# Swapping side chains on a minibinder for ParE

The starting design is a helical minibinder of 67 residues. It lays its first helix across the target, the plasmid stabilization system protein ParE, with some support from its second helix.

Target sequence: MQVIFTQGAIDDLSDLKQSLKPELWKTTKKELEDKLKFIEKNPLAQPVPLELQDINSDFRQGLTRYCRIIYEVVEDNIYIYLICNQARDLNAVFFRRMSQHKI

Starting binder: NEEKEYLKKFLMKLLNKVRKIYRKIKKELRKKIKEGNKEAKELLEILEIIYEEIMEVIQELMEIVDN

A model of the two together, with the target as the first chain:
């Protein structure tokens, strides 16, 4: 299976890097990389986020200490749609992502 | 307010439902194209146009509800 970042997820990483102090970004990046490796090897092991169950039961989330990764397995690909701080309201963040036609 | 949040949720469900239907039809058409069906190739092109139009309408509605 191949991991594919949407442009929205790429922008999310850039936003995180810009908003975090260098030391916190270094830790956050490492945790995100490790979680993405786990997702690549075990794409169906992660749960569906409760907030999105009504919308699409195929959306899955990977959690790090401070972040949330929203992804979907479509055929032989793993699409990374959103990477955000766990404190954010997922419904609001994901709605805005979908309304910007970049999912 | 609850009405605005309900409409946002409804539009997200609708968009996702359209995405799933599109992927199902596209998969079926791709199988027929591999089997040599020339009409399936034309139908796939039409499907792409229809999908983009539907997605644009839904996304415009989502923008209206969010404002």
């Amino acid at each position: 299976m191949q991991v594919i970042f949407t442009q929205g997820a790429i922008d999310d990483l850039s936003d995180l890097k810009q908003s975090l102090k260098p030391e916190l970004w270094k830790t956050t990046k490492k945790e995100l990389e490790d979680k993405l490796k786990f997702i690549e090897k075990n794409p169906l092991a992660q749960p569906v986020p409760l907030e999105l169950q009504d919308i699409n039961s195929d959306f899955r989330q990977g959690l790090t200490r401070y972040c949330r990764i929203i992804y979907e397995v479509v055929e032989d690909n793993i699409y990374i749609y959103l990477i955000c701080n766990q404190a954010r309201d997922l419904n609001a963040v994901f709605f805005r992502r979908m309304s910007q036609h970049k999912i | 307010n609850e009405e605005k949040e309900y409409l946002k949720k409804f539009l997200m469900k609708l968009l996702n439902k359209v995405r799933k239907i599109y992927r199902k039809i596209k998969k079926e058409l791709r199988k027929k194209i591999k089997e040599g069906n020339k009409e399936a190739k034309e139908l796939l092109e039409i499907l792409e146009i229809i999908y983009e139009e539907i997605m644009e309408v839904i996304q415009e509605l989502m923008e209206i509800v969010d404002n």

Binder Met12, Leu15 and Met62 rest on a hydrophobic patch formed by the target's Ile55, Phe95 and Met98. Further along, binder Arg19 and Arg23 form salt bridges with target Glu72, and binder Lys20 with target Asp58.

All structures and binding effects here are computed predictions, not measurements. Each round makes swaps in the reference, the best binder so far, and is judged against it.

1. What does R23S+M62Y do? It is predicted to impair binding. Binder Arg23 pairs with target Glu72 and binder Met62 leans on target Phe95, but the variant has no reliable placement. Serine cannot form that salt bridge, a plausible cost, though either swap could be responsible.

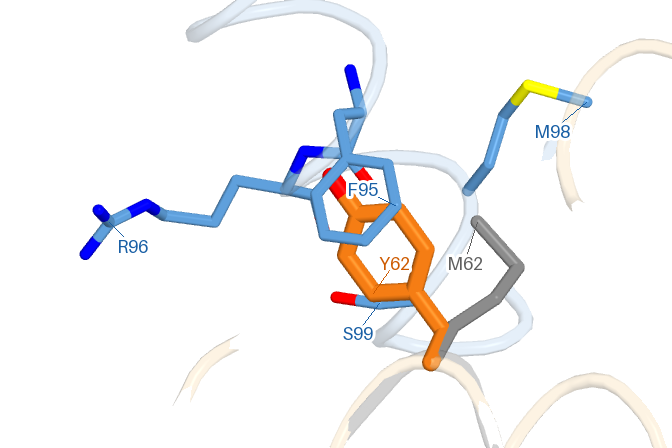
M62Y, overlaid on the earlier pose near target Phe95 and Met98, with the old side chain gray, the new one orange and target residues blue. Each close-up shows one of several predicted models, with close polar atoms joined by dashes; the discussion ignores those that don't recur across predictions.

2. How does R19E+Q59Y fare? It is expected to be a much weaker binder, and its pose is uncertain. Binder Arg19 bonds to target Glu72 and Tyr81, whereas Gln59 only grazes target Ser99. An acid facing Glu72 may be repelled, but the tyrosine's share is unknown.

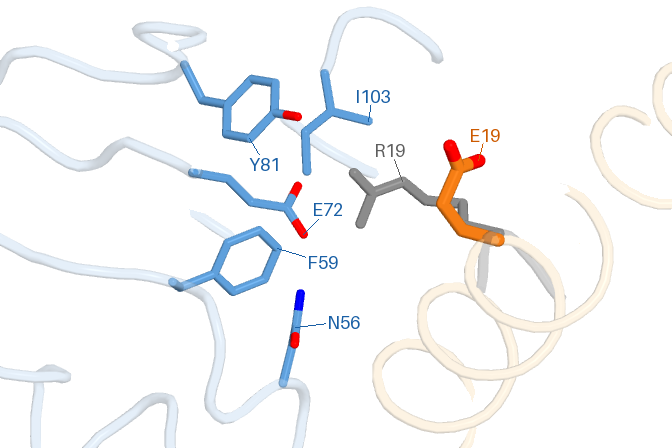
R19E, overlaid on the earlier pose near target Glu72 and Tyr81.

3. What comes of shortening an acid with E52D? It is predicted to improve binding and becomes the reference. Binder Glu52 has no lasting partner, but aspartate forms a salt bridge with target Lys102, perhaps because the shorter chain positions its charge better. Binder Tyr22 and Arg30 also engage target Lys102 and Ile103, respectively, while Arg19 loses its hydrogen bond to target Tyr81.

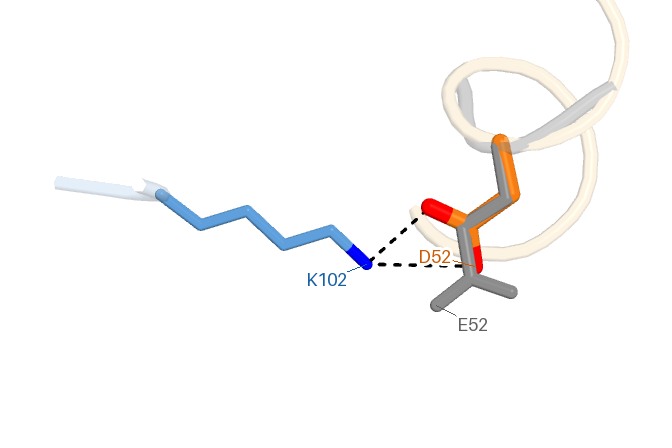
E52D beside target Lys102, with the old binder overlaid on the new pose.

4. What happens with M62Y+E63D? The pair is predicted to be neutral and is not kept. Tyrosine preserves the contact with target Phe95 and adds Ala92, while either acid at binder position 63 pairs with target Arg96. That tyrosine is tolerated here casts suspicion on R23S in round 1.

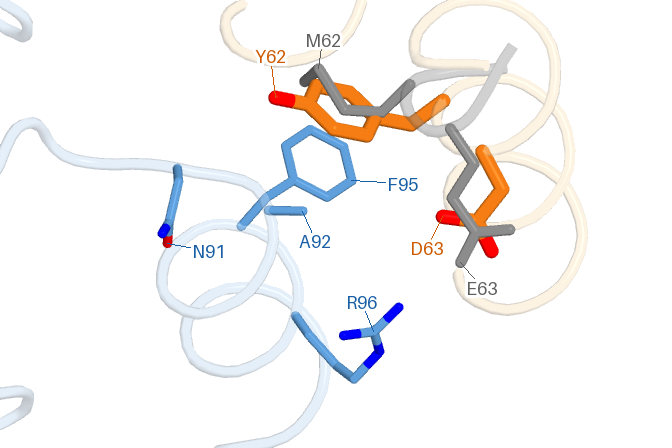
M62Y+E63D near target Ala92, Phe95 and Arg96.

5. How does K13R+R19M compare? It underperforms in silico. Either base at binder position 13 lies against target Ile55. Methionine retains Arg19's packing on target Phe59 and Met98, but gives up the salt bridge to Glu72 and the hydrogen bond to Met98's backbone. Those polar losses are the likelier cause.

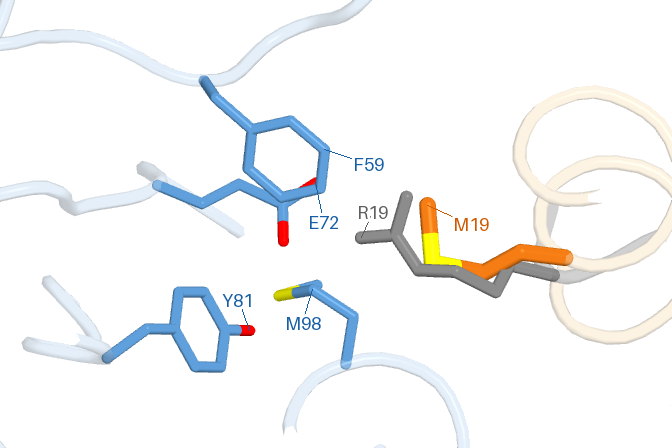
R19M among target Phe59, Glu72, Tyr81 and Met98.

6. What is the effect of Y51H+D66V? The pair is predicted to be deleterious. Binder Tyr51 lies against target Ser99 and Lys102 and hydrogen-bonds to the Ser99 backbone; the shorter histidine keeps only Lys102. Binder position 66 has no steady partner either way, although valine could affect the helix itself.

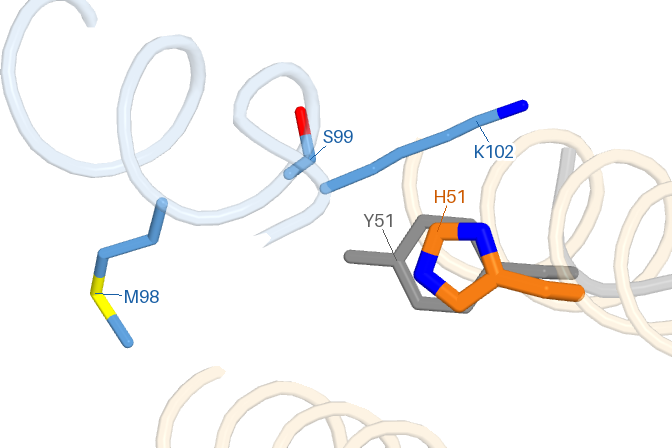
Y51H near target Ser99 and Lys102.

7. Where does L15I+R23V lead? It is predicted to impair binding severely, leaving no dependable pose. Binder Leu15 sits on target Met98 and Ser99, while Arg23 engages target Glu72, Tyr81 and Ile103. Valine cannot replace arginine's polar bonds, and both new residues branch close to the backbone, which may suit the helix less well.

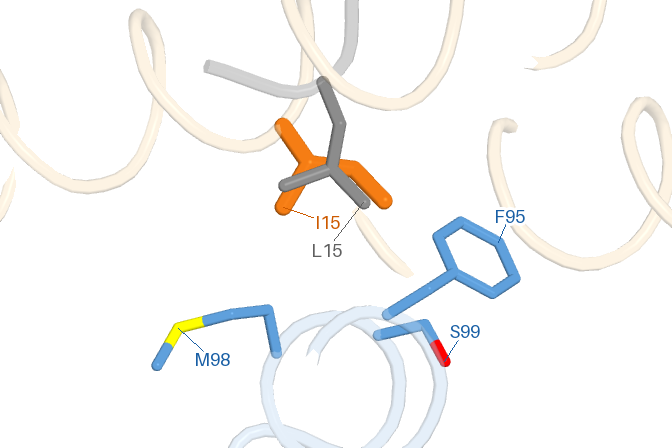
L15I near target Phe95, Met98 and Ser99.

8. What about M12L+N16L? It outperforms by a wide margin in silico and becomes the reference. As the pose shifts, binder Leu12 keeps methionine's contacts with target Ile55 and Phe95 and adds Phe94 and Met98. Leu16 trades asparagine's contact with target Met98 and its hydrogen bond to the Asn56 backbone for packing on Phe59. Better burial of the hydrophobic patch probably explains the gain, which belongs to the pair.

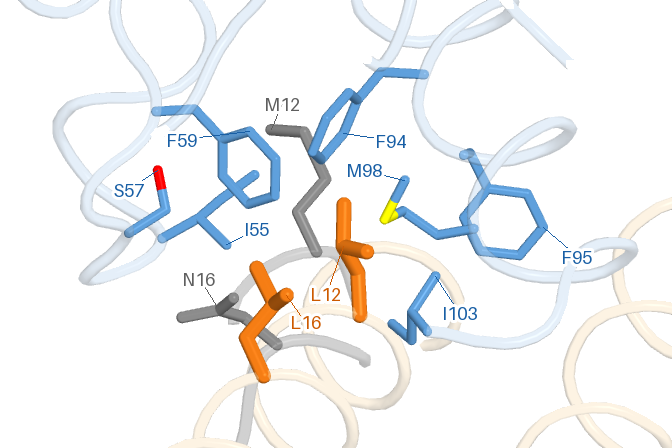
M12L+N16L among target Ile55, Phe59, Phe94, Phe95 and Met98.

9. What does E63S change? It is predicted to be neutral, so the reference stands. Binder Glu63 now only brushes target Ser99 and Gln100, and serine brushes Ser99. There seems to be little here to lose.

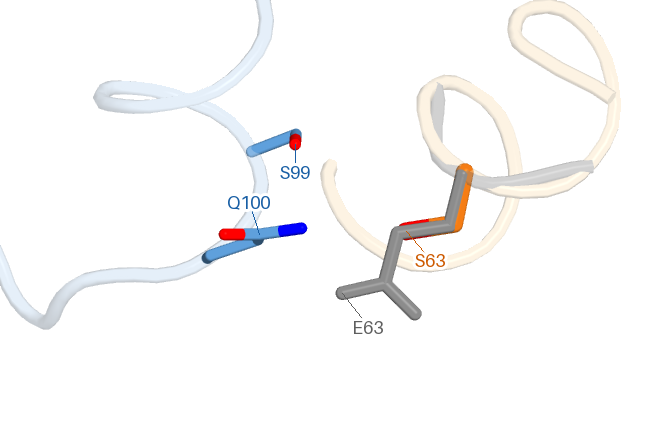
E63S near target Ser99 and Gln100.

10. How does L16F+Q59E turn out? It is predicted to be strongly deleterious. Phenylalanine reaches beyond target Phe59 to Leu52, Ile55, Phe94 and Met98, but the pose moves and binder Leu12 loses target Phe94 and Met98. Glutamate replaces binder Gln59's hydrogen bonds to the backbone of target Met98 and His101 with bonding to Ser99. Crowding, lost backbone bonds or both could be at work.

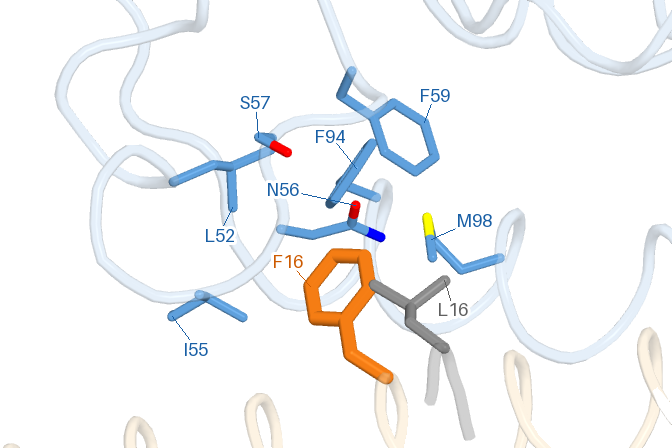
L16F among target Leu52, Ile55, Phe59, Phe94 and Met98.

11. What does Q59S do on its own? It is expected to make a far weaker binder. Serine hydrogen-bonds to the backbone of target Ser99 in place of Met98 and His101, and binder Leu15 and Met55 lose target Ile103. Glutamine's longer reach appears to help secure this end of ParE.

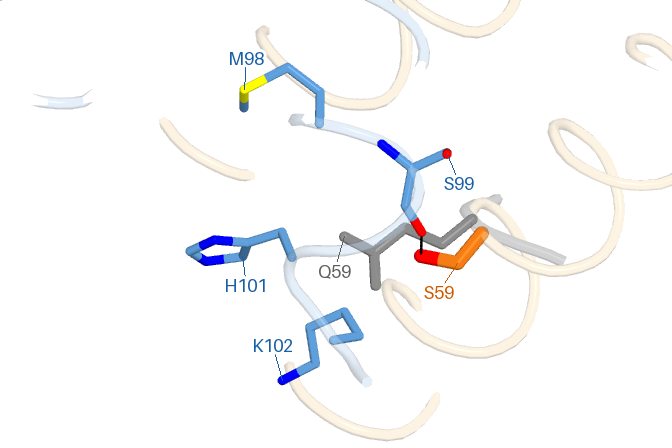
Q59S near target Met98, Ser99 and His101.

12. And Q59R at the same position? It underperforms in silico. Arginine lies against target Ser99 and Lys102 without glutamine's backbone bonds, and binder Leu15 loses target Met98. Length alone seems insufficient: a neutral amide, able to both donate and accept hydrogen bonds, may fit best.

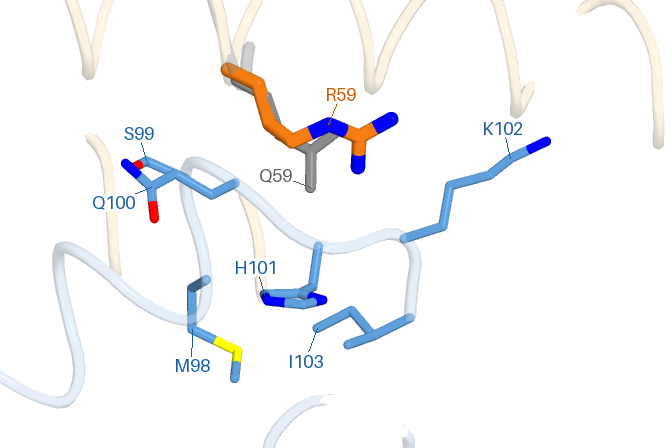
Q59R near target Met98, Ser99, His101 and Lys102.

13. What follows from M62L+E63Y? The pair is predicted to impair binding greatly. Binder Met62 covers target Phe95, Met98 and Ser99; leucine misses Met98, as does binder Leu15 in this variant. Tyr63 finds no steady partner. Thinner packing on target Met98 may contribute, but the contacts do not fully explain so large a drop.

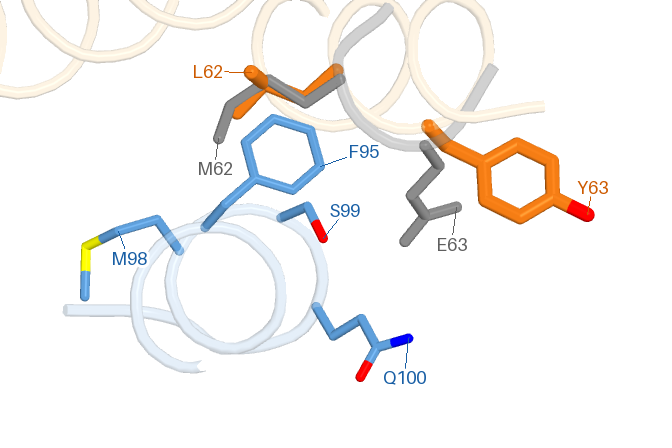
M62L+E63Y near target Phe95, Met98, Ser99 and Gln100.

14. How does the larger ring of M62W fare? It is predicted to be deleterious. Tryptophan keeps target Phe95 but exchanges Met98 and Ser99 for Ala92. The pose shifts, taking binder Leu12 off target Phe94 and Met98 and bringing binder Glu5 near target Asp89, where the like charges may repel.

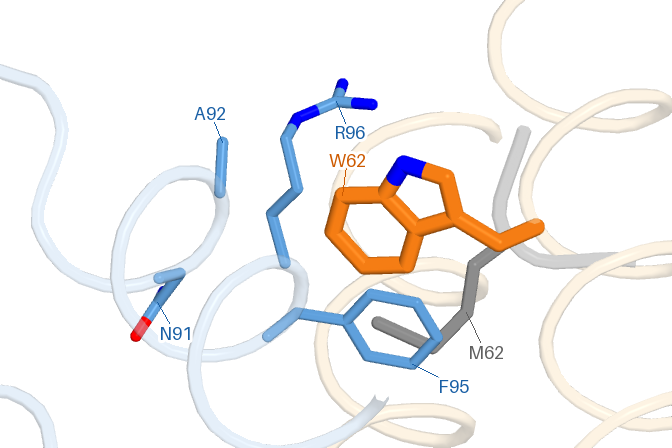
M62W near target Ala92 and Phe95, with the old binder overlaid on the new pose.

15. What results from I58L+M62R? It is expected to be a stronger binder and becomes the reference. Arginine keeps target Phe95, leaves Met98 and Ser99, and hydrogen-bonds to Asn91. Binder Leu58 grazes target Phe95, where isoleucine had no lasting contact. As with tryptophan, the pose shifts and binder Leu12 moves from target Phe94 and Met98 to Asn91, so that movement alone cannot explain either outcome. The new hydrogen bond may help, though neither swap is tested alone.

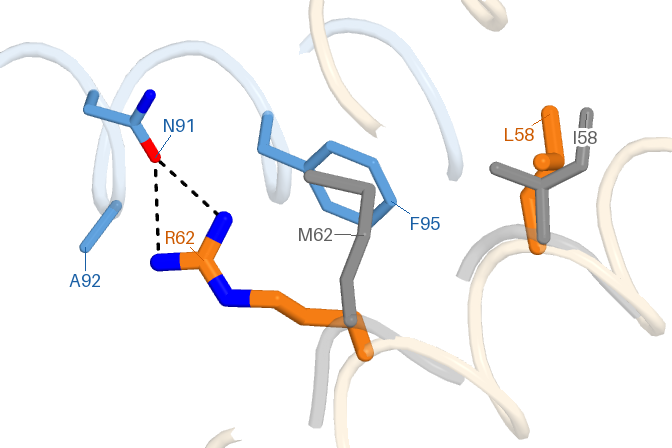
I58L+M62R near target Asn91 and Phe95, with the old binder overlaid on the new pose.

16. How does L15M+R62E compare? It underperforms heavily in silico. Methionine touches the same target residues as binder Leu15: Phe95, Met98 and Ser99. Glutamate rests on target Ala92 and Phe95 without arginine's bond to Asn91, and binder Lys13 replaces Lys9 as the partner of target Asp54. The charge reversal is the likelier cause, but it is not isolated.

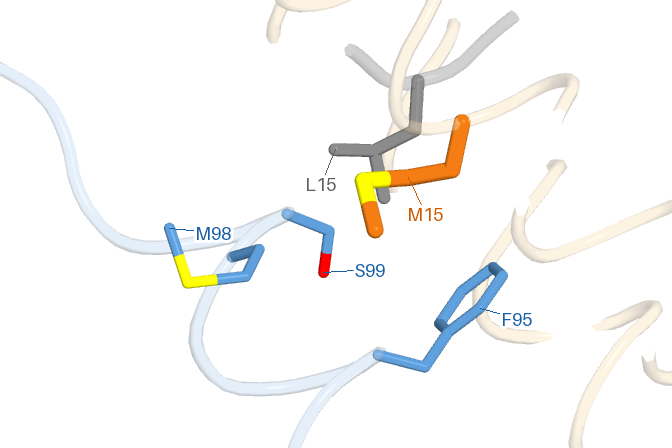
L15M near target Phe95, Met98 and Ser99.

17. What difference does M55L make? It is predicted to be neutral and is not carried forward. Both side chains rest against target Ser99, suggesting that either medium-sized hydrophobic residue serves here.

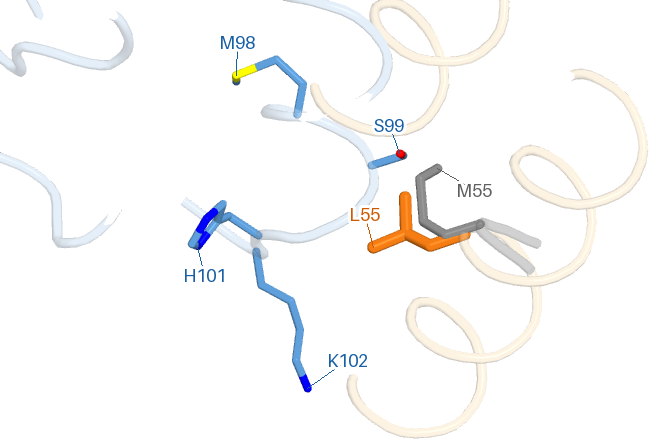
M55L near target Ser99.

18. What does L12Y bring? It is expected to give a much weaker binder. Tyrosine keeps target Phe95, gives up Ile55, reaches Leu52, Phe94 and Met98, and hydrogen-bonds to the Asn91 backbone. However, binder Leu16 loses target Asn56 and Phe94, and binder Gln59 loses its current bond to the target Ser99 backbone. The ring probably gains its contacts by unseating other side chains.

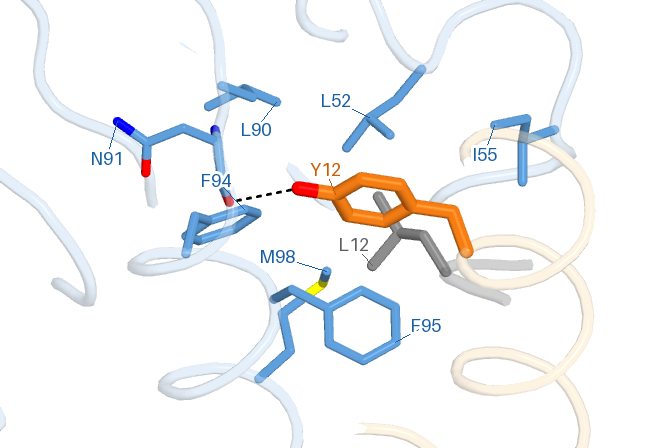
L12Y among target Leu52, Ile55, Asn91, Phe94, Phe95 and Met98.

The best design overall comes from round 15 and carries M12L+N16L+E52D+I58L+M62R. It is predicted to bind far better than the start, with a confidently modelled interface.

Final binder: NEEKEYLKKFLLKLLLKVRKIYRKIKKELRKKIKEGNKEAKELLEILEIIYDEIMEVLQELREIVDN

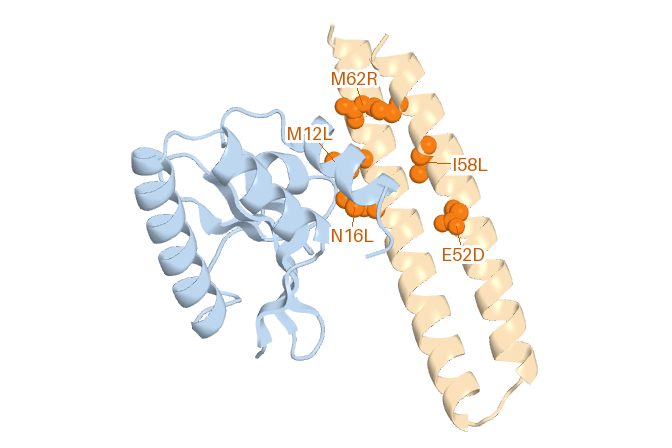
The final complex, with the target pale blue, the binder pale orange and side chains that differ from the start as orange spheres.

The predictions favor leucines at binder positions 12, 15 and 16, covering the target's Ile55, Phe59, Phe94, Phe95 and Met98. Beside them, they favor binder Arg19 and Arg23 facing target Glu72, with binder Lys9, Lys20 and Lys27 meeting target Asp54, Asp58 and Glu75.

On the second helix, they favor Tyr51 and the short acid Asp52 at target Lys102, and the amide of Gln59 bonding to the backbone around target Ser99. Binder Arg62, introduced together with Leu58, both packs on target Phe95 and bonds to Asn91. Binder position 55 accepts leucine, and position 63 tolerates aspartate or serine.

The predictions disfavor aromatic rings at binder positions 12 and 16, loss of positive charge at 19 or 23, replacement of Gln59, and tryptophan or an acid at 62. Of these, only L12Y, Q59S, Q59R and M62W are tested alone, so the other warnings are less certain.